# Mutating a nanobody against a Clostridium nucleotidyltransferase substrate binding protein

The starting design is a 121-residue nanobody that rests its CDR1 and CDR3 loops against helices of the target, a nucleotidyltransferase substrate binding protein from Clostridium.

Target sequence: MGKRLGEKVSDFVKALARLDEALKKDITDDIIIDGIIQRFEFTFEQSWKVMKSYLEEQGIIDEEISPRSTIKIAYKHKIIVDGEIWIEMMLDRNRTSHMHDETIGRNIVERIRKSYIAEFNNLKAFLQTY

Starting design: EVQLVESGGGLVQAGGFLRLSCELRGSIYSTLAMAWFRQAPGKEREFVAGMTENGEYAEFVKGRFTISRDNAKSTVYLQMSSLKPEDTAIYFCARASLLVDDDPFGNVLYWGRGTQVTVSS

This is the structural model for those sequences.
């Protein structure tokens, strides 16, 4: 694993650990919801950047690509398990700038717990066995 | 564990109106790449309308149908007006893959069971 990719993997794993910590908290308080969403946004940002860095190191890409393109290529090369869930994550990350509605925020947290955290852990496992 | 649940079909007279609904349930939530197809007896299933930013429509609906969405309910609607007997068909909700770039409704992952629309003279 090259130095650049190793740094990106470390950043992603740290972000995911902070998200995991927040998910253990009691979500009765809406401040906790806001914290989970902020950590989700950051974890998603780190996750697609580490995928991009991996694809660059493998020689699969050598140009700037979007988060959406990164997810599609990562799915094609079996780096991630469920490309449709990763696109759903990207869509949720994009709409979190409108988090004045508590119901929307709680629905995102439910999707993080039910679906998204498993996909982050799958990517972590892939990178740690590389 | 992804389900598409259509409702709103029925019998209506020519010139009438119907609104079809399709609720997306399960592990995916976004209404992007949701679409309506239809199939008349003895005919091929054909595209009717797809959920894009501005909506995408088959030529044969000629502005008579409008696709819309309610993202809070993970639901897509087809508002049908000026209905004709040739619109009689089973209408299917579909969810296409978001991973395919060059044909947004050409790779359907999930189909609903369909809802019958019958337009009488």
């Amino acid at each position: 694993m090259g130095k650049r990719l190793g740094e990106k993997v470390s950043d992603f794993v740290k972000a995911l650990a902070r998200l995991d910590e927040a998910l253990k908290k009691d979500i009765t308080d809406d401040i906790i919801i806001d914290g989970i969403i902020q950590r989700f946004e950051f974890t998603f940002e780190q996750s697609w950047k580490v995928m991009k860095s991996y694809l660059e190191e493998q020689g699969i890409i050598d140009e700037e690509i979007s988060p959406r393109s990164t997810i599609k290529i990562a799915y094609k090369h079996k780096i991630i398990v469920d490309g449709e869930i990763w696109i759903e994550m990207m869509l949720d990350r994009n709409r979190t700038s409108h988090m004045h509605d508590e119901t929307i925020g709680r629905n995102i947290v439910e999707r993080i717990r039910k679906s998204y955290i498993a996909e982050f852990n799958n990517l972590k496992a892939f990178l740690q066995t590389y | 564990e992804v389900q598409l649940v259509e409702s709103g079909g029925g019998l209506v007279q020519a010139g009438g109106f119907l609104r079809l609904s399709c609720e997306l349930r399960g592990s995916i939530y976004s209404t992007l790449a949701m679409a309506w197809f239809r199939q008349a007896p003895g005919k091929e299933r054909e595209f009717v309308a797809g959920m894009t930013e501005n909506g995408e429509y088959a030529e044969f609906v000629k502005g008579r149908f409008t696709i819309s969405r309610d993202n809070a309910k993970s639901t897509v609607y087809l508002q049908m007006s000026s209905l004709k007997p040739e619109d009689t068909a089973i209408y299917f909700c579909a969810r296409a893959s978001l991973l395919v770039d060059d044909d947004p409704f050409g790779n359907v992952l999930y189909w609903g069971r369909g809802t019958q629309v019958t337009v009488s003279s």

Numbering is sequential along each chain and follows no antibody scheme. CDR1 gathers around target Glu88, while CDR3 covers target Glu84 and Ile87 and forms salt bridges to Lys72, Glu84 and Glu88. All structures here are modelled, so every binding effect is a prediction rather than a measurement. Each candidate mutates the working design, the best binder so far.

## 1. I28Y/L32F/R95K

Binder Ile28 lies against target Glu88, Leu32 grazes target Leu91, and binder Arg95 pairs with target Glu84 and Glu88. According to the model, these mutations likely enhance binding, and they carry forward.

Tyr28 spreads across target Glu84, Ile85 and Glu88, Phe32 rests on target Leu91, and Lys95 keeps only the Glu88 bridge. Fuller packing may explain the gain, though no mutation is isolated.

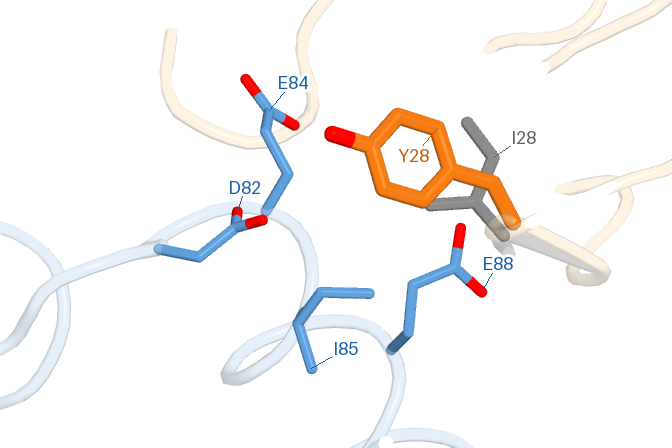
I28Y beside target Glu84, Ile85 and Glu88, with the old side chain gray, the new one orange and target residues blue. Dashes in these pictures mark polar contacts in a single prediction; the description keeps to bonds found in a majority of the models.

## 2. F105P

Binder Phe105, in CDR3, makes no lasting target contact. With proline here, predicted binding deteriorates versus the working design.

Pro105 also stays clear, but binder Leu98 loses its backbone hydrogen bond to target Arg68 and its packing against Glu88. Proline may reshape the loop.

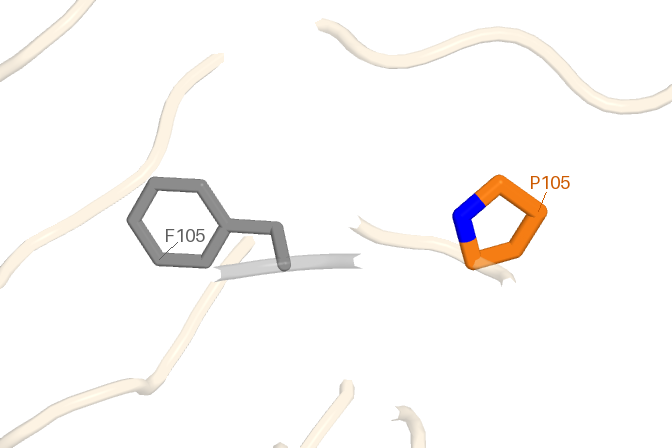
F105P, with the old binder overlaid on the new pose and no target residue close enough to draw.

## 3. Y29D/L99F/L109Y

Binder Tyr29 hydrogen-bonds to target Glu88 and Asp92, Leu99 sits against target Tyr75, Gly83 and Glu84, and Leu109 also meets target Glu84. Relative to the working design, the combination sharply lowers predicted affinity.

No reliable binding arrangement emerges. Repulsion between acids or crowding by the rings could contribute.

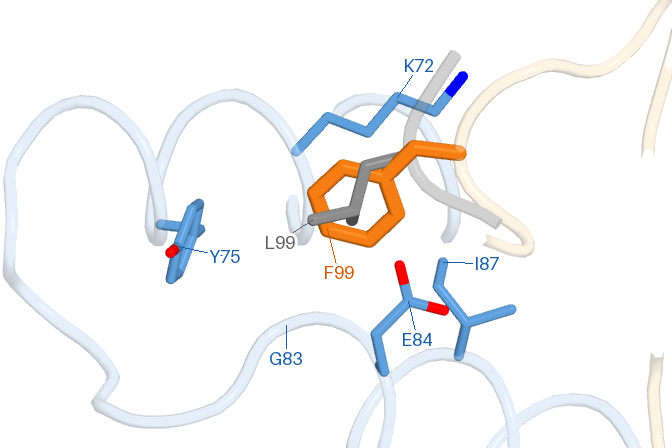
L99F near target Tyr75, Gly83 and Glu84.

## 4. S30R

Binder Ser30 hydrogen-bonds to target Glu88 through both backbone and side chain. The model suggests that S30R diminishes binding.

Arg30 gains a salt bridge to target Asp92 but approaches target Arg95 and Arg111. Repulsion and the lost side-chain hydrogen bond probably outweigh the bridge.

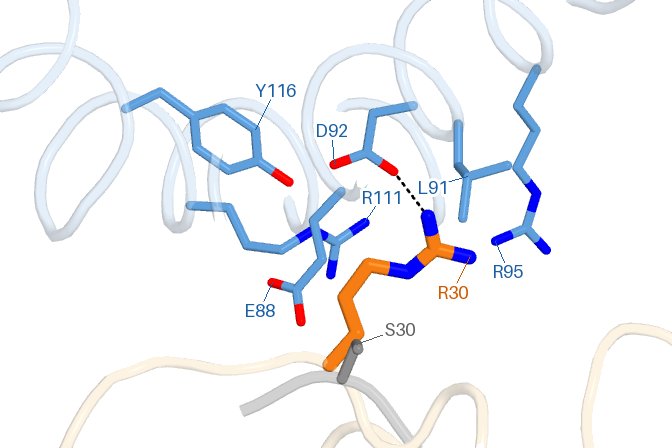
S30R near target Asp92, Arg95 and Arg111, with the old binder overlaid on the new pose.

## 5. F32L/L98W

Binder Phe32 covers target Leu91, while Leu98 contacts target Ile87 and Glu88 and bonds through its backbone to Arg68 and Glu84. Predicted binding falls far below that of the working design.

The model cannot place this candidate confidently. Tryptophan may be too bulky to preserve those backbone bonds.

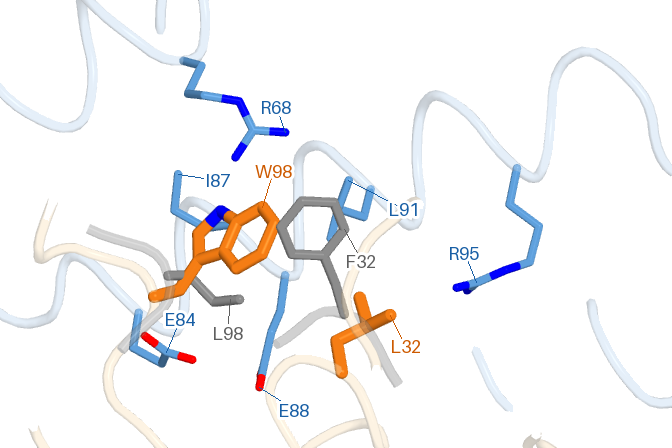
F32L/L98W near target Arg68, Ile87 and Leu91.

## 6. Y29H/L99I/L109P

Binder Tyr29 spans target Glu88, Asp92 and Arg111, and both leucines touch target Glu84. Against the working design, these mutations lower computed affinity.

His29 retains only target Glu88, and Pro109 disengages. These losses seem to outweigh broader packing by Ile99 and new framework contacts.

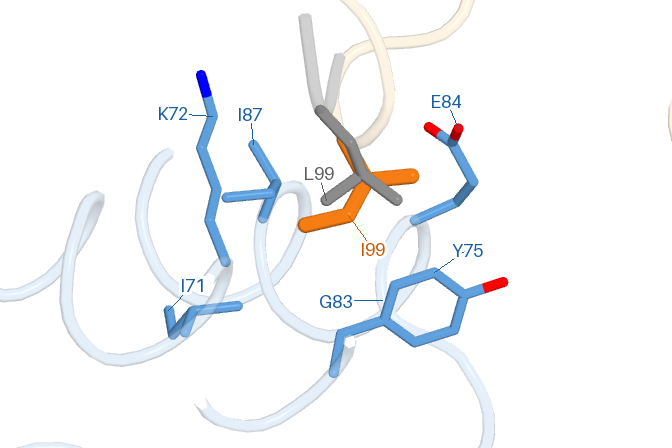
L99I among target Ile71, Lys72, Tyr75 and Ile87.

## 7. L99I/D101P

Binder Leu99 lies by target Tyr75, and Asp101 forms a salt bridge with target Lys72. By the model's account, the pair likely weakens binding greatly.

The complex has no dependable geometry. Proline removes the bridging charge and may also distort CDR3.

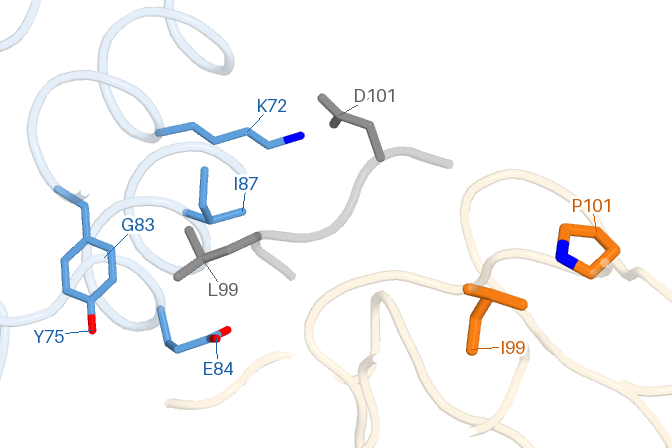
L99I/D101P overlaid on the earlier design's pose, near target Lys72 and Tyr75.

## 8. Y28V/Y29S/K95N

Both binder tyrosines press against target Glu88, which also pairs with binder Lys95. Predicted binding deteriorates steeply versus the working design.

No convincing placement is found. Losing two rings and a charge together may leave too little to hold target Glu88.

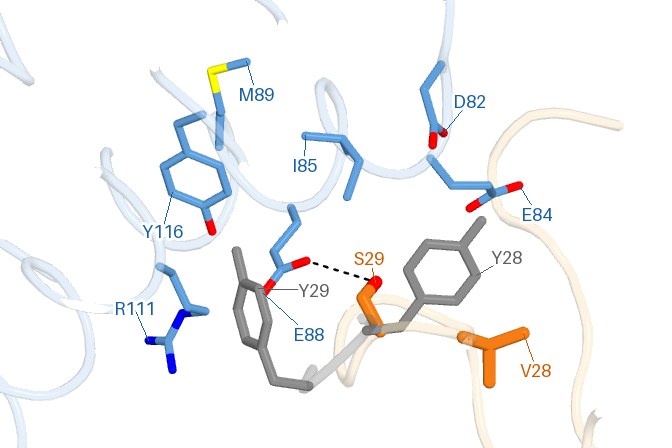
Y28V/Y29S near target Ile85, Glu88 and Arg111.

## 9. S30Y/L109K

Binder Ser30 bonds to target Glu88, and Leu109 leans on target Glu84. With the working design as baseline, the pair lowers expected affinity.

Tyr30 adds hydrogen bonds to target Asp92 and Arg95, but Lys109 scarcely reaches target Glu84 and binder Lys95 loses its salt bridge. The added bonds apparently fail to compensate.

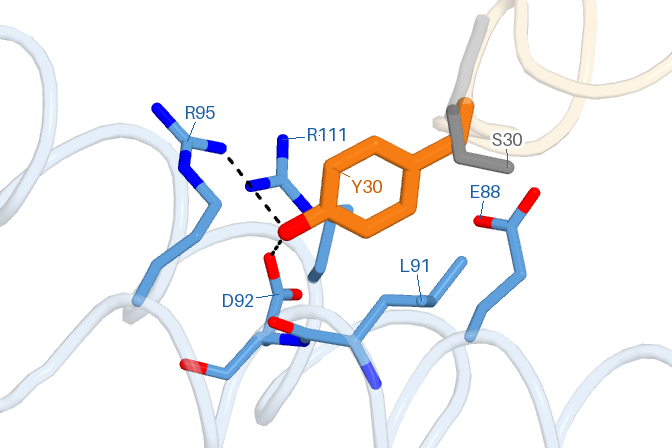
S30Y near target Glu88, Asp92 and Arg95.

## 10. S30T/F32D

Binder Ser30 engages target Glu88, and Phe32 rests on target Leu91. The model indicates that these mutations likely enhance binding, and both join the working design.

Thr30 keeps serine's hydrogen bonds and adds packing against target Glu88 and Arg111. Asp32 still touches target Leu91 and forms a salt bridge with target Arg95, while binder Ala72 reaches target Thr103 and Asn107. Together these gains plausibly offset binder Arg69 approaching target Arg95.

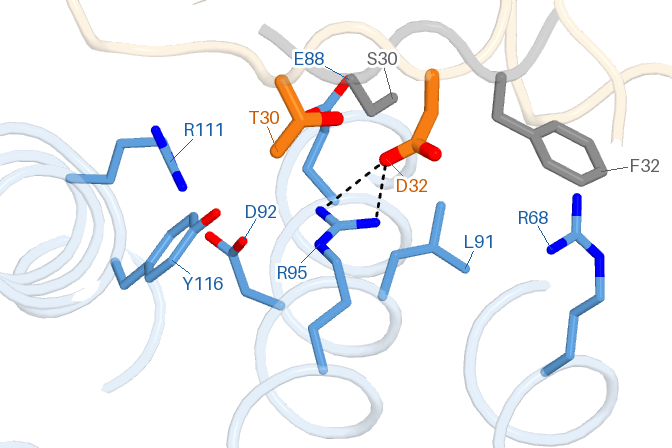
S30T/F32D near target Glu88, Leu91, Arg95 and Arg111.

## 11. Y29S/N107E

Binder Tyr29 now lies against target Ile85 and Glu88 without its earlier hydrogen bonds, and binder Asn107 has no stable target contact. Predicted binding improves over the working design, and both mutations are kept.

Ser29 only brushes the target and Glu107 stays clear, so their contacts do not explain the gain. Elsewhere, binder Tyr28 meets target Arg111, and the backbone of binder Asn71 bonds to target Asn107.

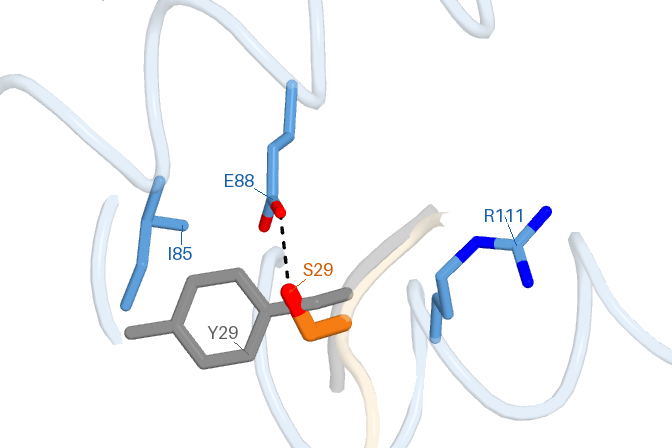
Y29S near target Ile85, Glu88 and Arg111.

## 12. T30P/S97E/L99P

Binder Thr30 and Ser97 hydrogen-bond to target Glu88 and Glu84, respectively, and Leu99 contacts target Tyr75. Compared with the working design, predicted affinity drops severely.

The binder's placement is uncertain. Proline cannot donate a backbone hydrogen bond, and Glu97 may repel target Glu84.

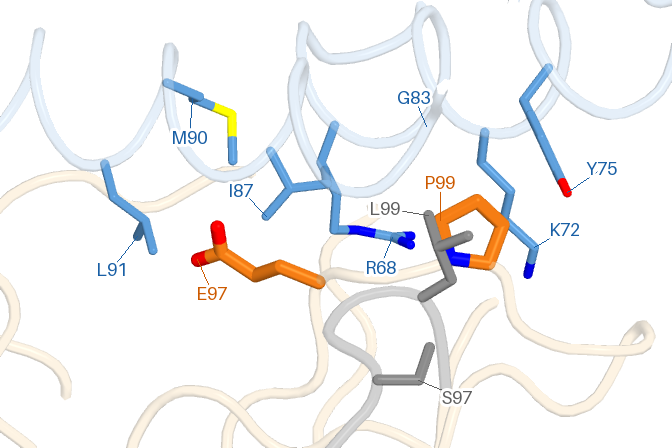
S97E/L99P near target Arg68, Tyr75 and Ile87.

## 13. T30N/L98Y

Binder Thr30 contacts target Glu88 and Arg111, while Leu98 sits over target Ile87. In the model, the pair likely diminishes binding by a wide margin.

Both new residues reach target Leu91, but the backbone bonds from position 30 to target Glu88 and from 98 to target Arg68 disappear, as does binder Asp32's salt bridge. The new side chains may displace the loops.

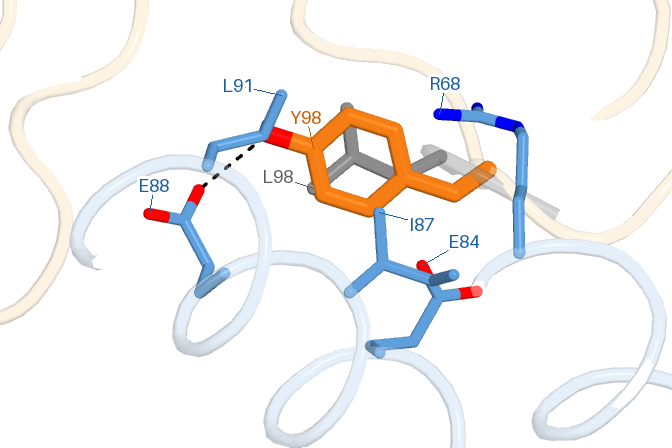
L98Y near target Arg68, Ile87, Glu88 and Leu91.

## 14. S29R

Binder Ser29 makes only glancing contact with target Glu88 and Arg111. With S29R, computed binding improves over the working design, and the mutation carries forward.

Arg29 lies along target Ile85 and Glu88 and forms a salt bridge with the latter. Its length and positive charge appear to suit this acidic patch.

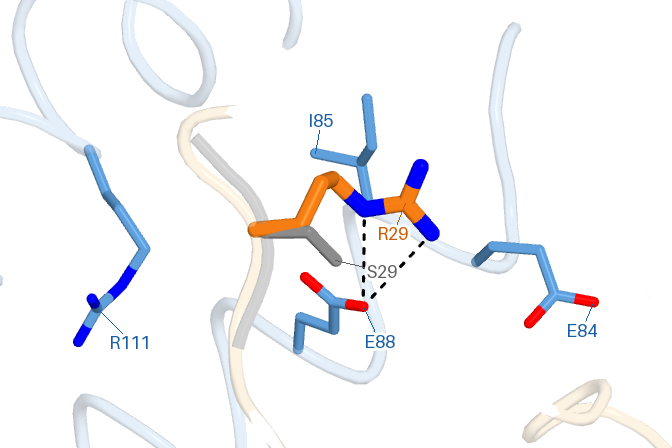
S29R near target Ile85 and Glu88.

## 15. K95R/L98F/D101T

Binder Lys95 and Asp101 pair with target Glu88 and Lys72, respectively, and Leu98 covers target Ile87. Relative to the working design, these mutations greatly lower predicted affinity.

Binder Arg95 keeps the bridge and Phe98 keeps the backbone bonds, but Thr101 hardly reaches target Lys72. That lost charge pair and reduced framework contact may be responsible.

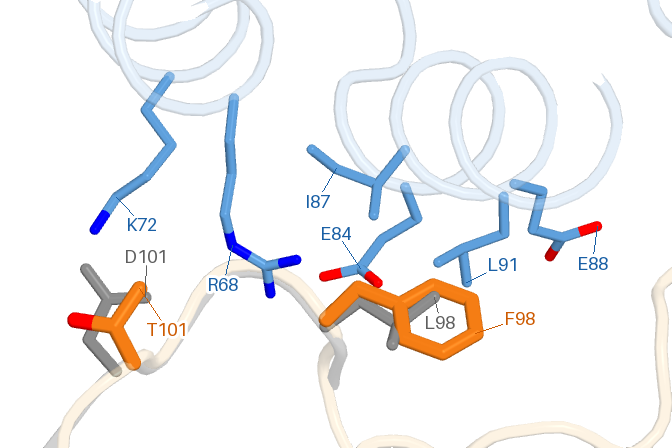
L98F/D101T near target Arg68, Lys72 and Ile87.

## 16. Y28K/T30R/K95E

Binder Tyr28 now rests on target Glu110 and Lys114, while Thr30 and Lys95 hold target Glu88. The model points to much weaker binding.

It yields no trustworthy complex. Each mutation could bring like charges together, notably binder Glu95 and target Glu88.

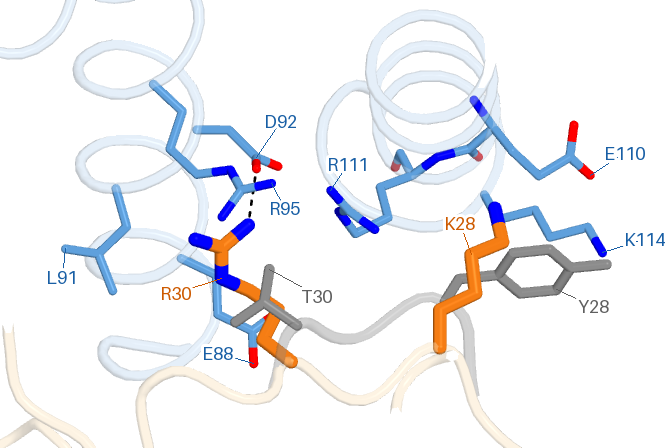
Y28K/T30R near target Glu88, Arg111 and Lys114.

## 17. D32G

Binder Asp32 touches target Leu91 and pairs with target Arg95. With glycine here, predicted binding deteriorates versus the working design.

The salt bridge and most of the packing vanish, and binder Arg29 and Asn71 lose their polar links to the target. Asp32 may therefore also help position the binder.

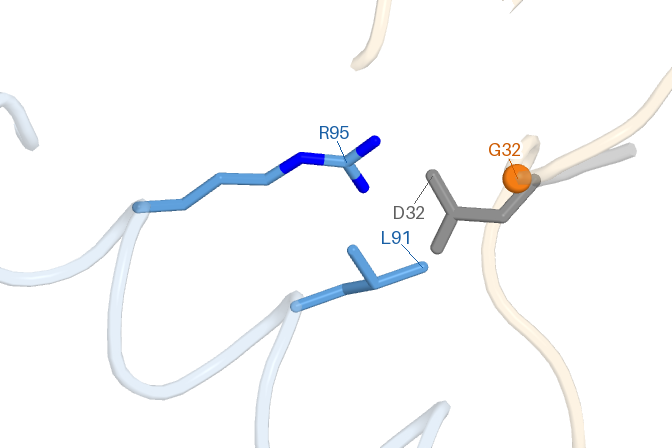
D32G near target Leu91 and Arg95.

## 18. K95Y/L98E

Binder Lys95 bridges to target Glu88, and Leu98 fits against target Ile87 and Glu88. Against the working design, the pair lowers expected affinity drastically.

The model settles on no clear arrangement. Removing a positive charge while adding a negative one probably suits this acidic surface poorly.

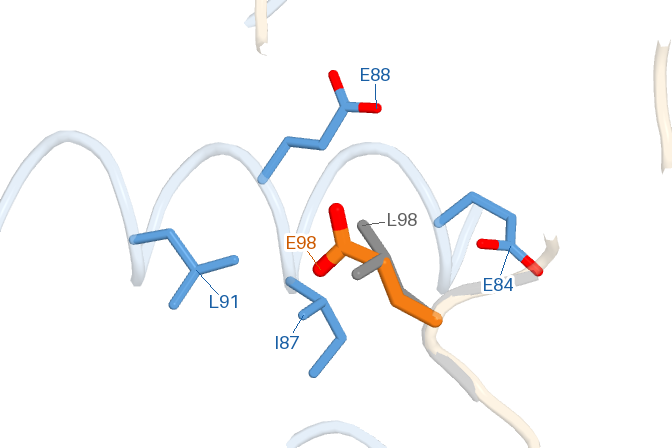
L98E overlaid on the earlier design's pose, near target Glu84, Ile87 and Glu88.

## Final design and target preferences

Candidate 14 is the best overall, with a confidently modelled interface and far better predicted binding than the start. It carries I28Y/Y29R/S30T/L32D/R95K/N107E.

Final design: EVQLVESGGGLVQAGGFLRLSCELRGSYRTTDAMAWFRQAPGKEREFVAGMTENGEYAEFVKGRFTISRDNAKSTVYLQMSSLKPEDTAIYFCAKASLLVDDDPFGEVLYWGRGTQVTVSS

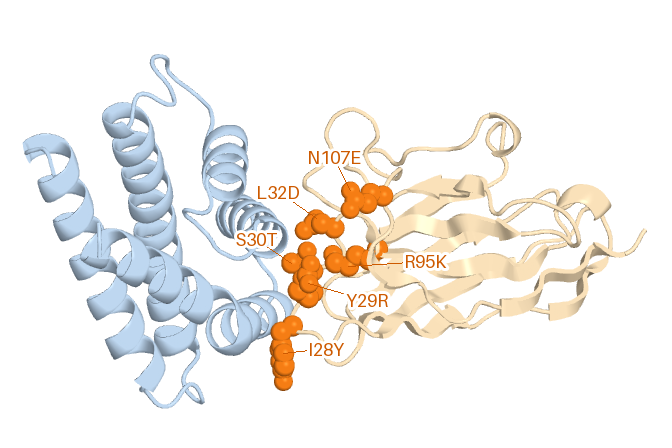
The final complex, with the target pale blue, the binder pale orange and side chains that differ from the start as orange spheres.

The predictions favor matching charge locally: binder Arg29 and Lys95 against target Glu88, binder Asp32 against target Arg95, and binder Asp101 against target Lys72. They also favor small hydroxyl side chains at binder positions 30 and 97, bonding to target Glu88 and Glu84. Binder Tyr28 and leucines 98, 99 and 109 supply packing, and the backbones of Leu98, Asn71 and Ala72 add hydrogen bonds.

The predictions disfavor large side chains at binder position 30, glycine at 32, prolines in CDR3, aromatic replacements for Leu98, and acids facing target Glu84 or Glu88. The last two cautions rest entirely on combined mutations and are less certain.